# Mutating a minibinder against Bowdeniella MsrA

The binder covered a surface made mostly of loops, where aromatic rings lay among glycines and polar side chains. That surface belonged to peptide methionine sulfoxide reductase MsrA from Bowdeniella, and the 72-residue minibinder faced it with two helices.

Target sequence: MLSYDHAMSNSPASQESIGLALGCFWGAQKLLDSLDGVSETTVGYMGGDASHPSYRQVCSGSTGHAETVWVTYDPEQIDVADILKVFLENHDPTQGDRQGNDVGSQYRSVVFPTTTEQAATARQLIADYEPRLAEAGYGPITTTVEEPGAHEYWLAEEEHQHYLKKNPFGYCPVHATGVTCG

Starting binder: NREEIIEKMREMLENYEERMEMIEENMEELEARGLDTPADERMYAQSQAEYAELETRHSIVQRLLLYLLAHQ

All structures and outcomes were computed rather than measured, with each effect judged by comparing the scores of predicted interfaces. Each mutant was compared with the parent sequence, meaning the best design up to that point. Below, residues numbered up to 72 are the binder's, and those with higher numbers are the target's.

## A to V at position 39, M to R at position 43, E to N at position 50

This mutant was predicted to be severely damaging. In helix 2 of the parent sequence, A39 had no steady contact, M43 lay against target G100, and E50 hydrogen-bonded to target N101, Y171 and H175. A shorter, neutral asparagine may have failed to sustain that network, but the mutant could not be placed reliably on the target, so the cause stayed open.

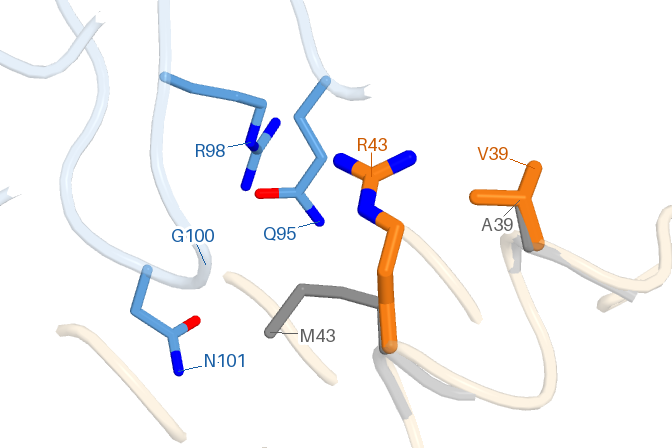
M to R at position 43 and A to V at position 39 are overlaid on the parent pose, with old side chains gray, new ones orange, and target Q95, R98, G100 and N101 blue. In every panel, a dashed line is a polar contact in that particular model; the text counts only contacts that most of the models share.

## E to D at position 50, V to Y at position 61

The pair was predicted to be tolerated, without a gain, and was not kept. D50 retained hydrogen bonds to target Y171 and H175 but lost the N101 bond and the glutamate's packing. Farther along helix 2, Y61 rested on target F169, which valine had only grazed. The shorter acid may have sufficed, or the new ring may have offset a loss.

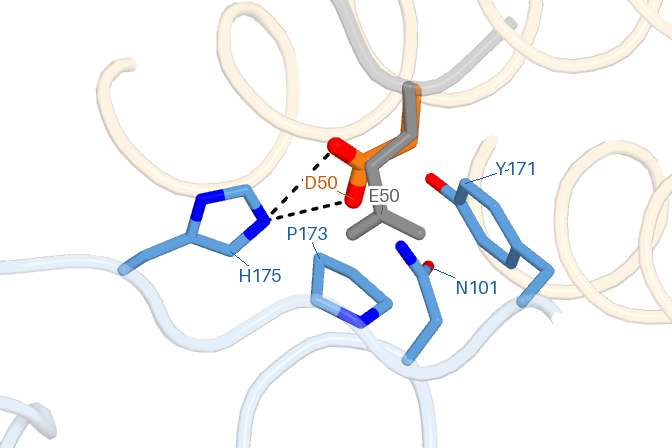
E to D at position 50 is shown with target N101, Y171, P173 and H175.

## M to K at position 22, M to R at position 43, R to L at position 57

The score hardly moved, and the parent sequence stood. R43 formed a salt bridge with target D92, hydrogen-bonded to T94 and lay against Y138. However, K22 in helix 1 largely withdrew from target N101, and L57 could not reproduce arginine's bonds to the backbone of F169 and G170. Gains and losses may have cancelled.

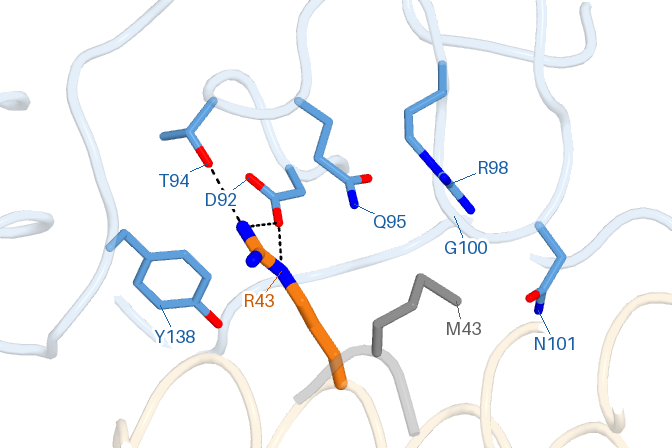
M to R at position 43 is shown among target residues including D92, T94 and Y138.

## M to F at position 12, M to K at position 22, R to H at position 42

By the score, this mutant was far inferior. Beforehand, M12 had touched target F169, M22 had touched N101, and R42 had engaged Y138 and the G137 backbone. No dependable arrangement emerged for the mutant, so contacts could not explain the drop.

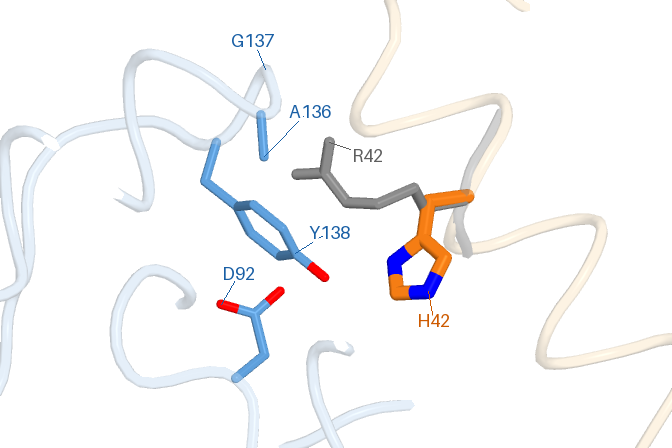
R to H at position 42 is overlaid on the parent pose near target D92, A136, G137 and Y138.

## M to F at position 12, R to E at position 19, R to L at position 57

Predicted to be advantageous, this combination became the parent sequence. In helix 1, F12 spread across target N167, F169 and G170, where methionine had reached only F169. L57 stayed against target Y171, while binder E53 gained a hydrogen bond to that tyrosine and V61 settled on F169.

E19, however, replaced a salt bridge to target D102 with neighboring negative charges. A better fit around the two target rings plausibly outweighed this repulsion, although no mutation was tested alone.

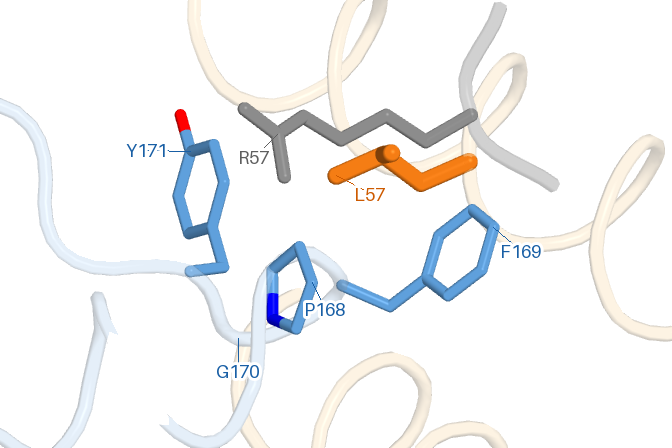
R to L at position 57 is shown beside target P168, F169, G170 and Y171.

## L to V at position 57, V to M at position 61

The result was inferior to the new parent sequence by the score. M61 still met target F169, but V57 lost Y171, and binder E53 lost its bond to the same residue. Valine was probably too short to reach a ring that both leucine and arginine had touched.

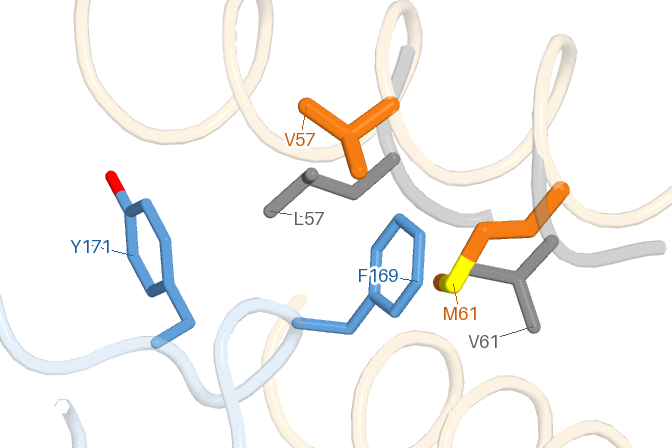
L to V at position 57 and V to M at position 61 are shown with target F169 and Y171.

## R to P at position 42, M to F at position 43, L to F at position 64

These helix 2 mutations were predicted to be highly damaging. F43 lay across target R98, G100 and N101, but P42 lost Y138 and F64 lost F169. Binder E50 and E53 also shed contacts with Y171. Proline lacks the backbone NH needed for helical hydrogen bonding and may have distorted the helix, though its effect was not isolated.

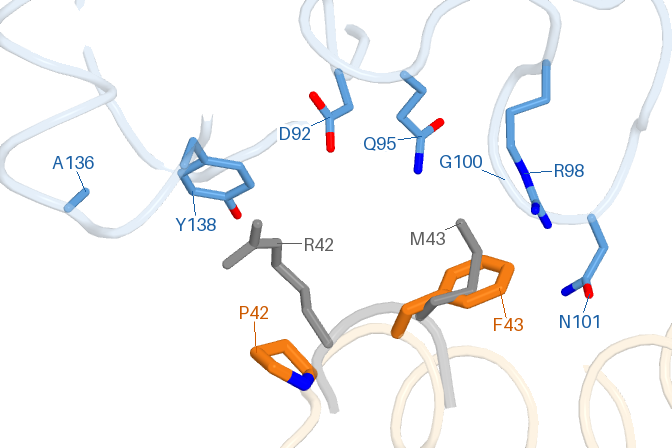
M to F at position 43 and R to P at position 42 are shown near target R98, G100, N101 and Y138.

## R to S at position 42, Q to F at position 46, L to I at position 57

The score marked this mutant as greatly inferior. The original side chains had rested on target Y138, H175 and Y171, respectively. Reshaping all three supports may have unseated helix 2, but the modelled placement was too uncertain to tell.

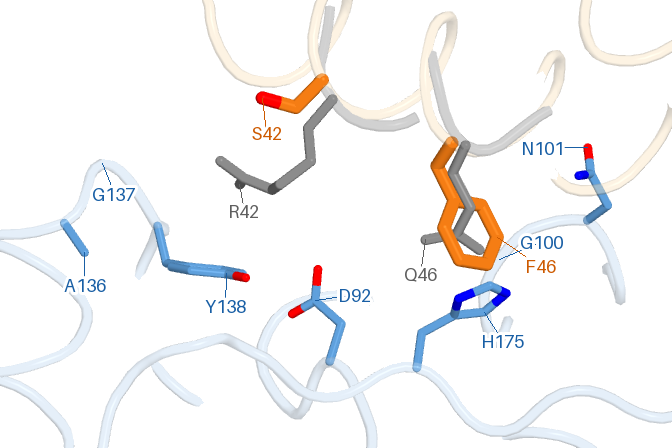
Q to F at position 46 and R to S at position 42 are overlaid on the parent pose near target N101, Y138 and H175.

## N to Y at position 26, M to R at position 43

This mutant was superior by the score, and both mutations were carried forward. In helix 1, N26 had hydrogen-bonded to target N101. The larger tyrosine covered R98, G100 and N101 and bonded to Q95, while binder E29 gained a salt bridge with R98.

R43 exchanged methionine's G100 contact for a salt bridge with target D92, a hydrogen bond to T94 and packing against Y138. Both new side chains combine reach with a polar tip, which appeared to suit these polar loops despite some contacts lost elsewhere on helix 2.

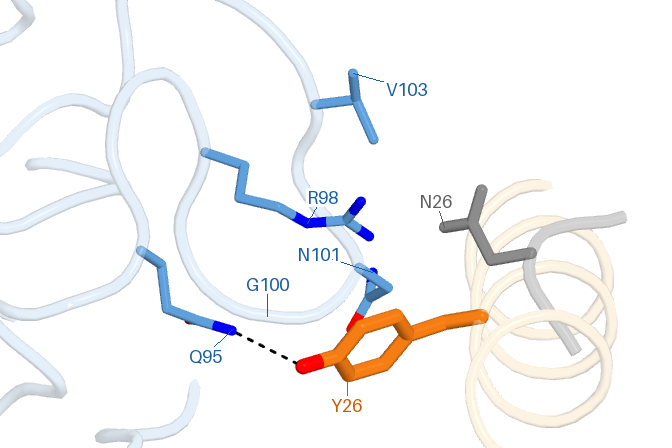
N to Y at position 26 is shown with target Q95, R98, G100, N101 and V103.

## E to M at position 50, L to M at position 54

The two methionines were predicted to be damaging. M54 preserved contact with target Y171, and M50 still touched P173 and H175. Yet position 50 lost its hydrogen bonds, and binder E53 disengaged from Y171. Nonpolar packing seemed a poor substitute for the polar network there.

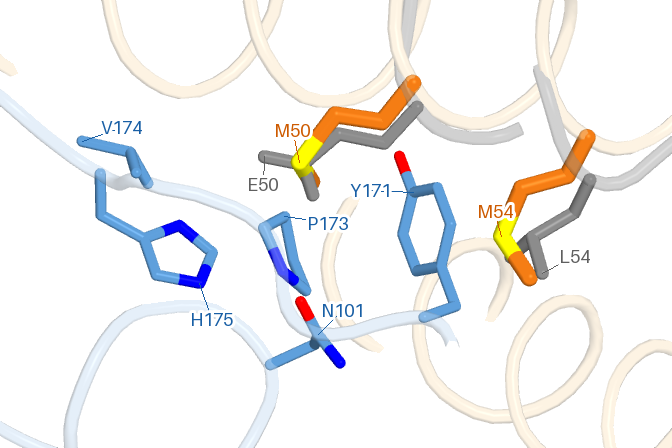
E to M at position 50 and L to M at position 54 are shown near target Y171, P173 and H175.

## Y to D at position 26, R to H at position 42, E to N at position 50

A far inferior score followed. D26 gave up the tyrosine's broad coverage, and N50 only skimmed target Y171, P173 and H175. H42 kept a bond to the target's A176 backbone but lost the one to T177. Weakening both helices' contacts together, at positions 26 and 50, was a likely cause.

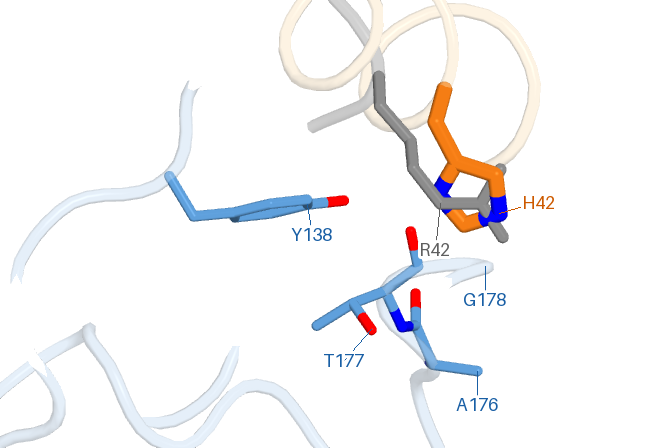
R to H at position 42 is shown with target Y138, A176, T177 and G178.

## Y to N at position 26, L to M at position 35

This partial reversion was inferior by the score. N26 recovered its bonds to target N101, but the contacts with Q95, R98 and G100 disappeared, as did binder E29's salt bridge. Position 35, in a binder loop, made no steady contact before or after, so the loss most likely reflected the missing tyrosine.

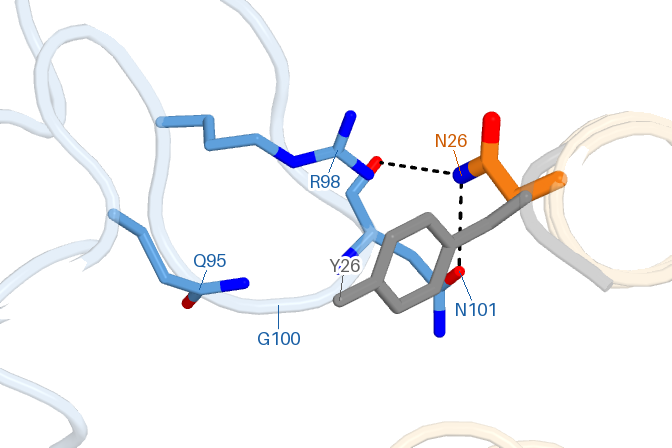
Y to N at position 26 is shown with target Q95, R98, G100 and N101.

## I to L at position 23, Y to L at position 26

Together, these helix 1 mutations were predicted to be damaging. L23 met target N101 as isoleucine had. L26 retained G100 and N101 but reached neither R98 nor Q95, suggesting that hydrophobic bulk could not replace tyrosine's ring and hydroxyl.

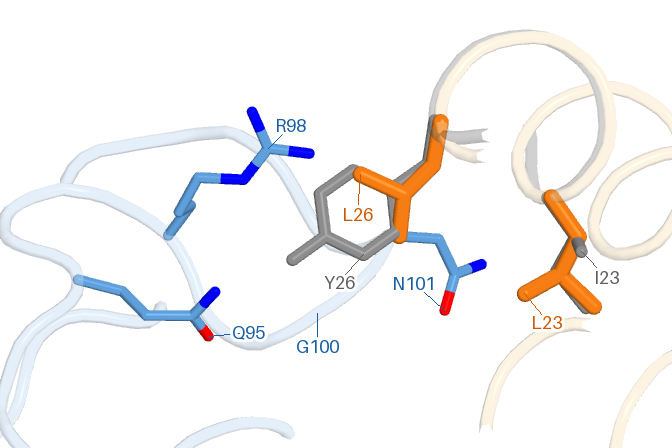
Y to L at position 26 and I to L at position 23 are shown beside target Q95, R98, G100 and N101.

## R to M at position 42, I to V at position 60

The mutant scored about level with the parent sequence, which was retained. M42 lost arginine's bonds to the backbone of target A176 and T177, and V60 only brushed F169, where isoleucine had packed. Those contacts apparently contributed little.

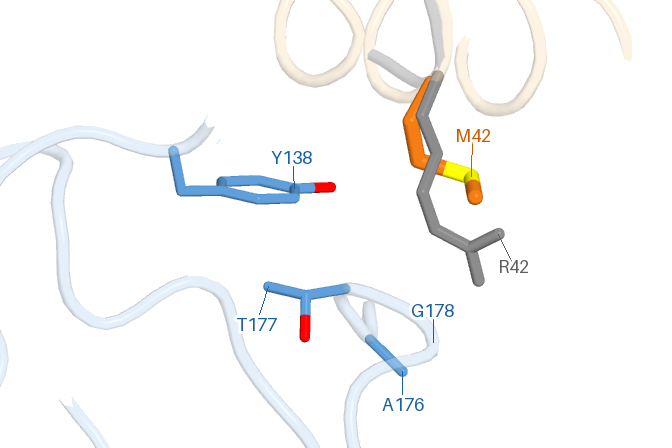
R to M at position 42 is shown near target Y138, A176, T177 and G178.

## R to N at position 43, Q to K at position 46

By the score, this pair was inferior. K46 kept glutamine's bond to the target's A176 backbone, but N43 lost the D92 salt bridge and the contacts with T94 and Y138. Binder R42 and L64 also lost contacts. Asparagine probably lacked the length and charge for this acidic site, although K46 may have contributed.

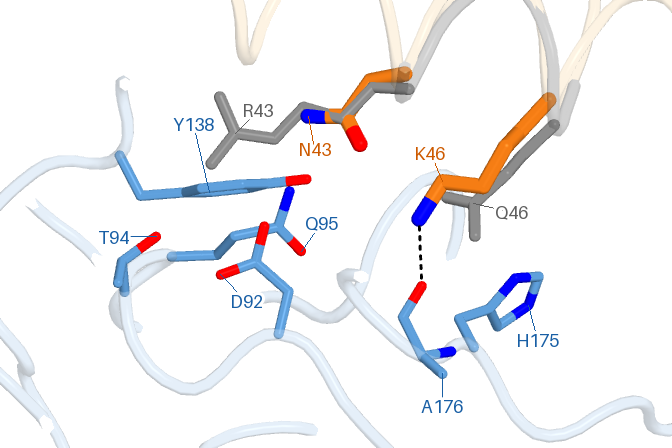
R to N at position 43 and Q to K at position 46 are shown near target D92, T94, Y138 and A176.

## M to K at position 22, R to H at position 42

These mutations were predicted to be tolerated but offered no gain and were not adopted. K22 leaned on target N101, which methionine had scarcely reached, and H42 kept the A176 backbone bond and T177 packing. The same pair had fared very poorly alongside F12 in the starting binder, so its effect seemed to depend on the surrounding sequence.

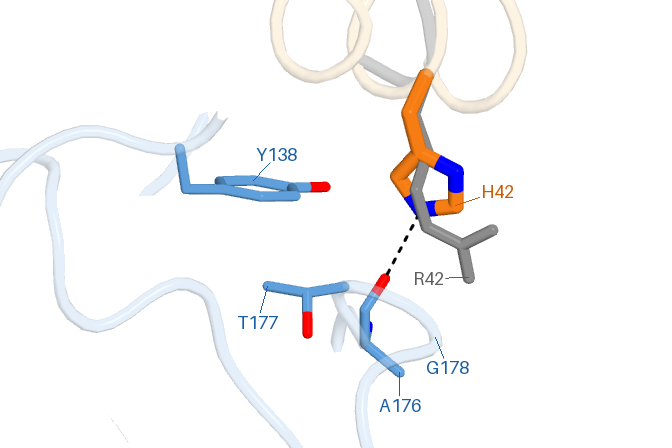
R to H at position 42 is shown beside target Y138, A176, T177 and G178.

## F to A at position 12, Y to N at position 16, E to Q at position 19

The predicted effect was roughly neutral, leaving the parent sequence in place. A12 touched only target F169, and N16 lost tyrosine's F169 backbone bond and Y171 packing. Q19 removed the negative charge beside target D102. Meanwhile, binder M9 and L57 gained contact with F169, and K8 bonded to the K166 backbone. Charge relief and these new contacts may have compensated for the lost rings.

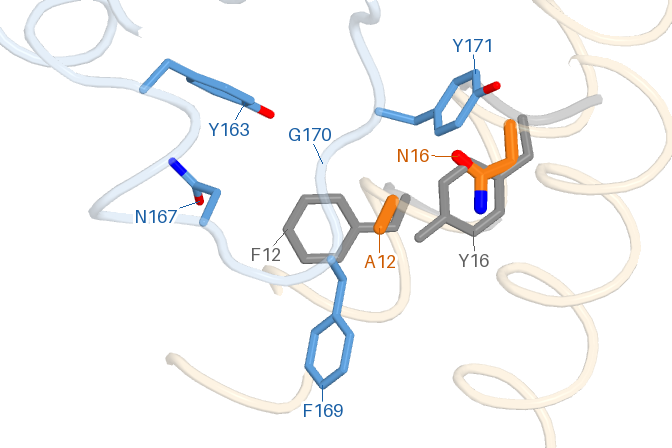
F to A at position 12 and Y to N at position 16 are shown with target Y163, N167, F169, G170 and Y171.

## The final design and the target's preferences

The best design was far superior to the start by the score. It carried M to F at position 12, R to E at position 19, N to Y at position 26, M to R at position 43 and R to L at position 57.

Final binder: NREEIIEKMREFLENYEEEMEMIEEYMEELEARGLDTPADERRYAQSQAEYAELETLHSIVQRLLLYLLAHQ

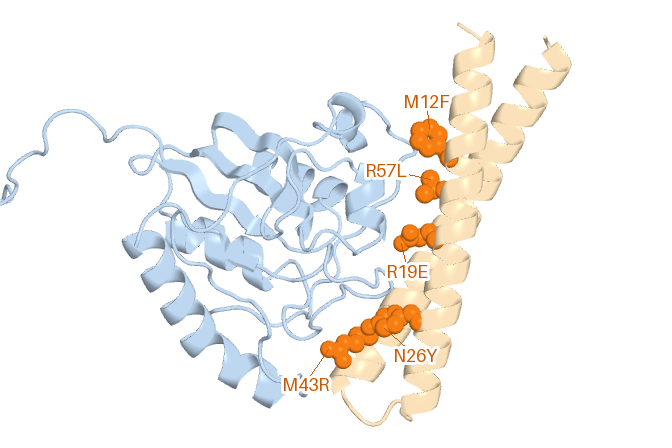
The whole final complex is shown with the target pale blue, the binder pale orange and the mutated side chains as orange spheres.

Because mutations came in groups, the preferences at individual positions remained inferences. The predictions favored tyrosine at binder position 26, spanning target Q95, R98, G100 and N101, together with arginine at position 43, reaching D92, T94 and Y138. They also favored an acid at position 50 to hydrogen-bond with target H175. Around target F169 and Y171, the best design offered a hydrophobic face that included F12, L54, L57, V61 and L64.

Positions 22, 42 and 60 accepted substitutions in the final background, as did 12, 16 and 19 when changed together. The predictions argued against smaller residues at 26, asparagine at 43, neutral replacements at 50, beta-branched residues at 57, and proline at 42 within helix 2.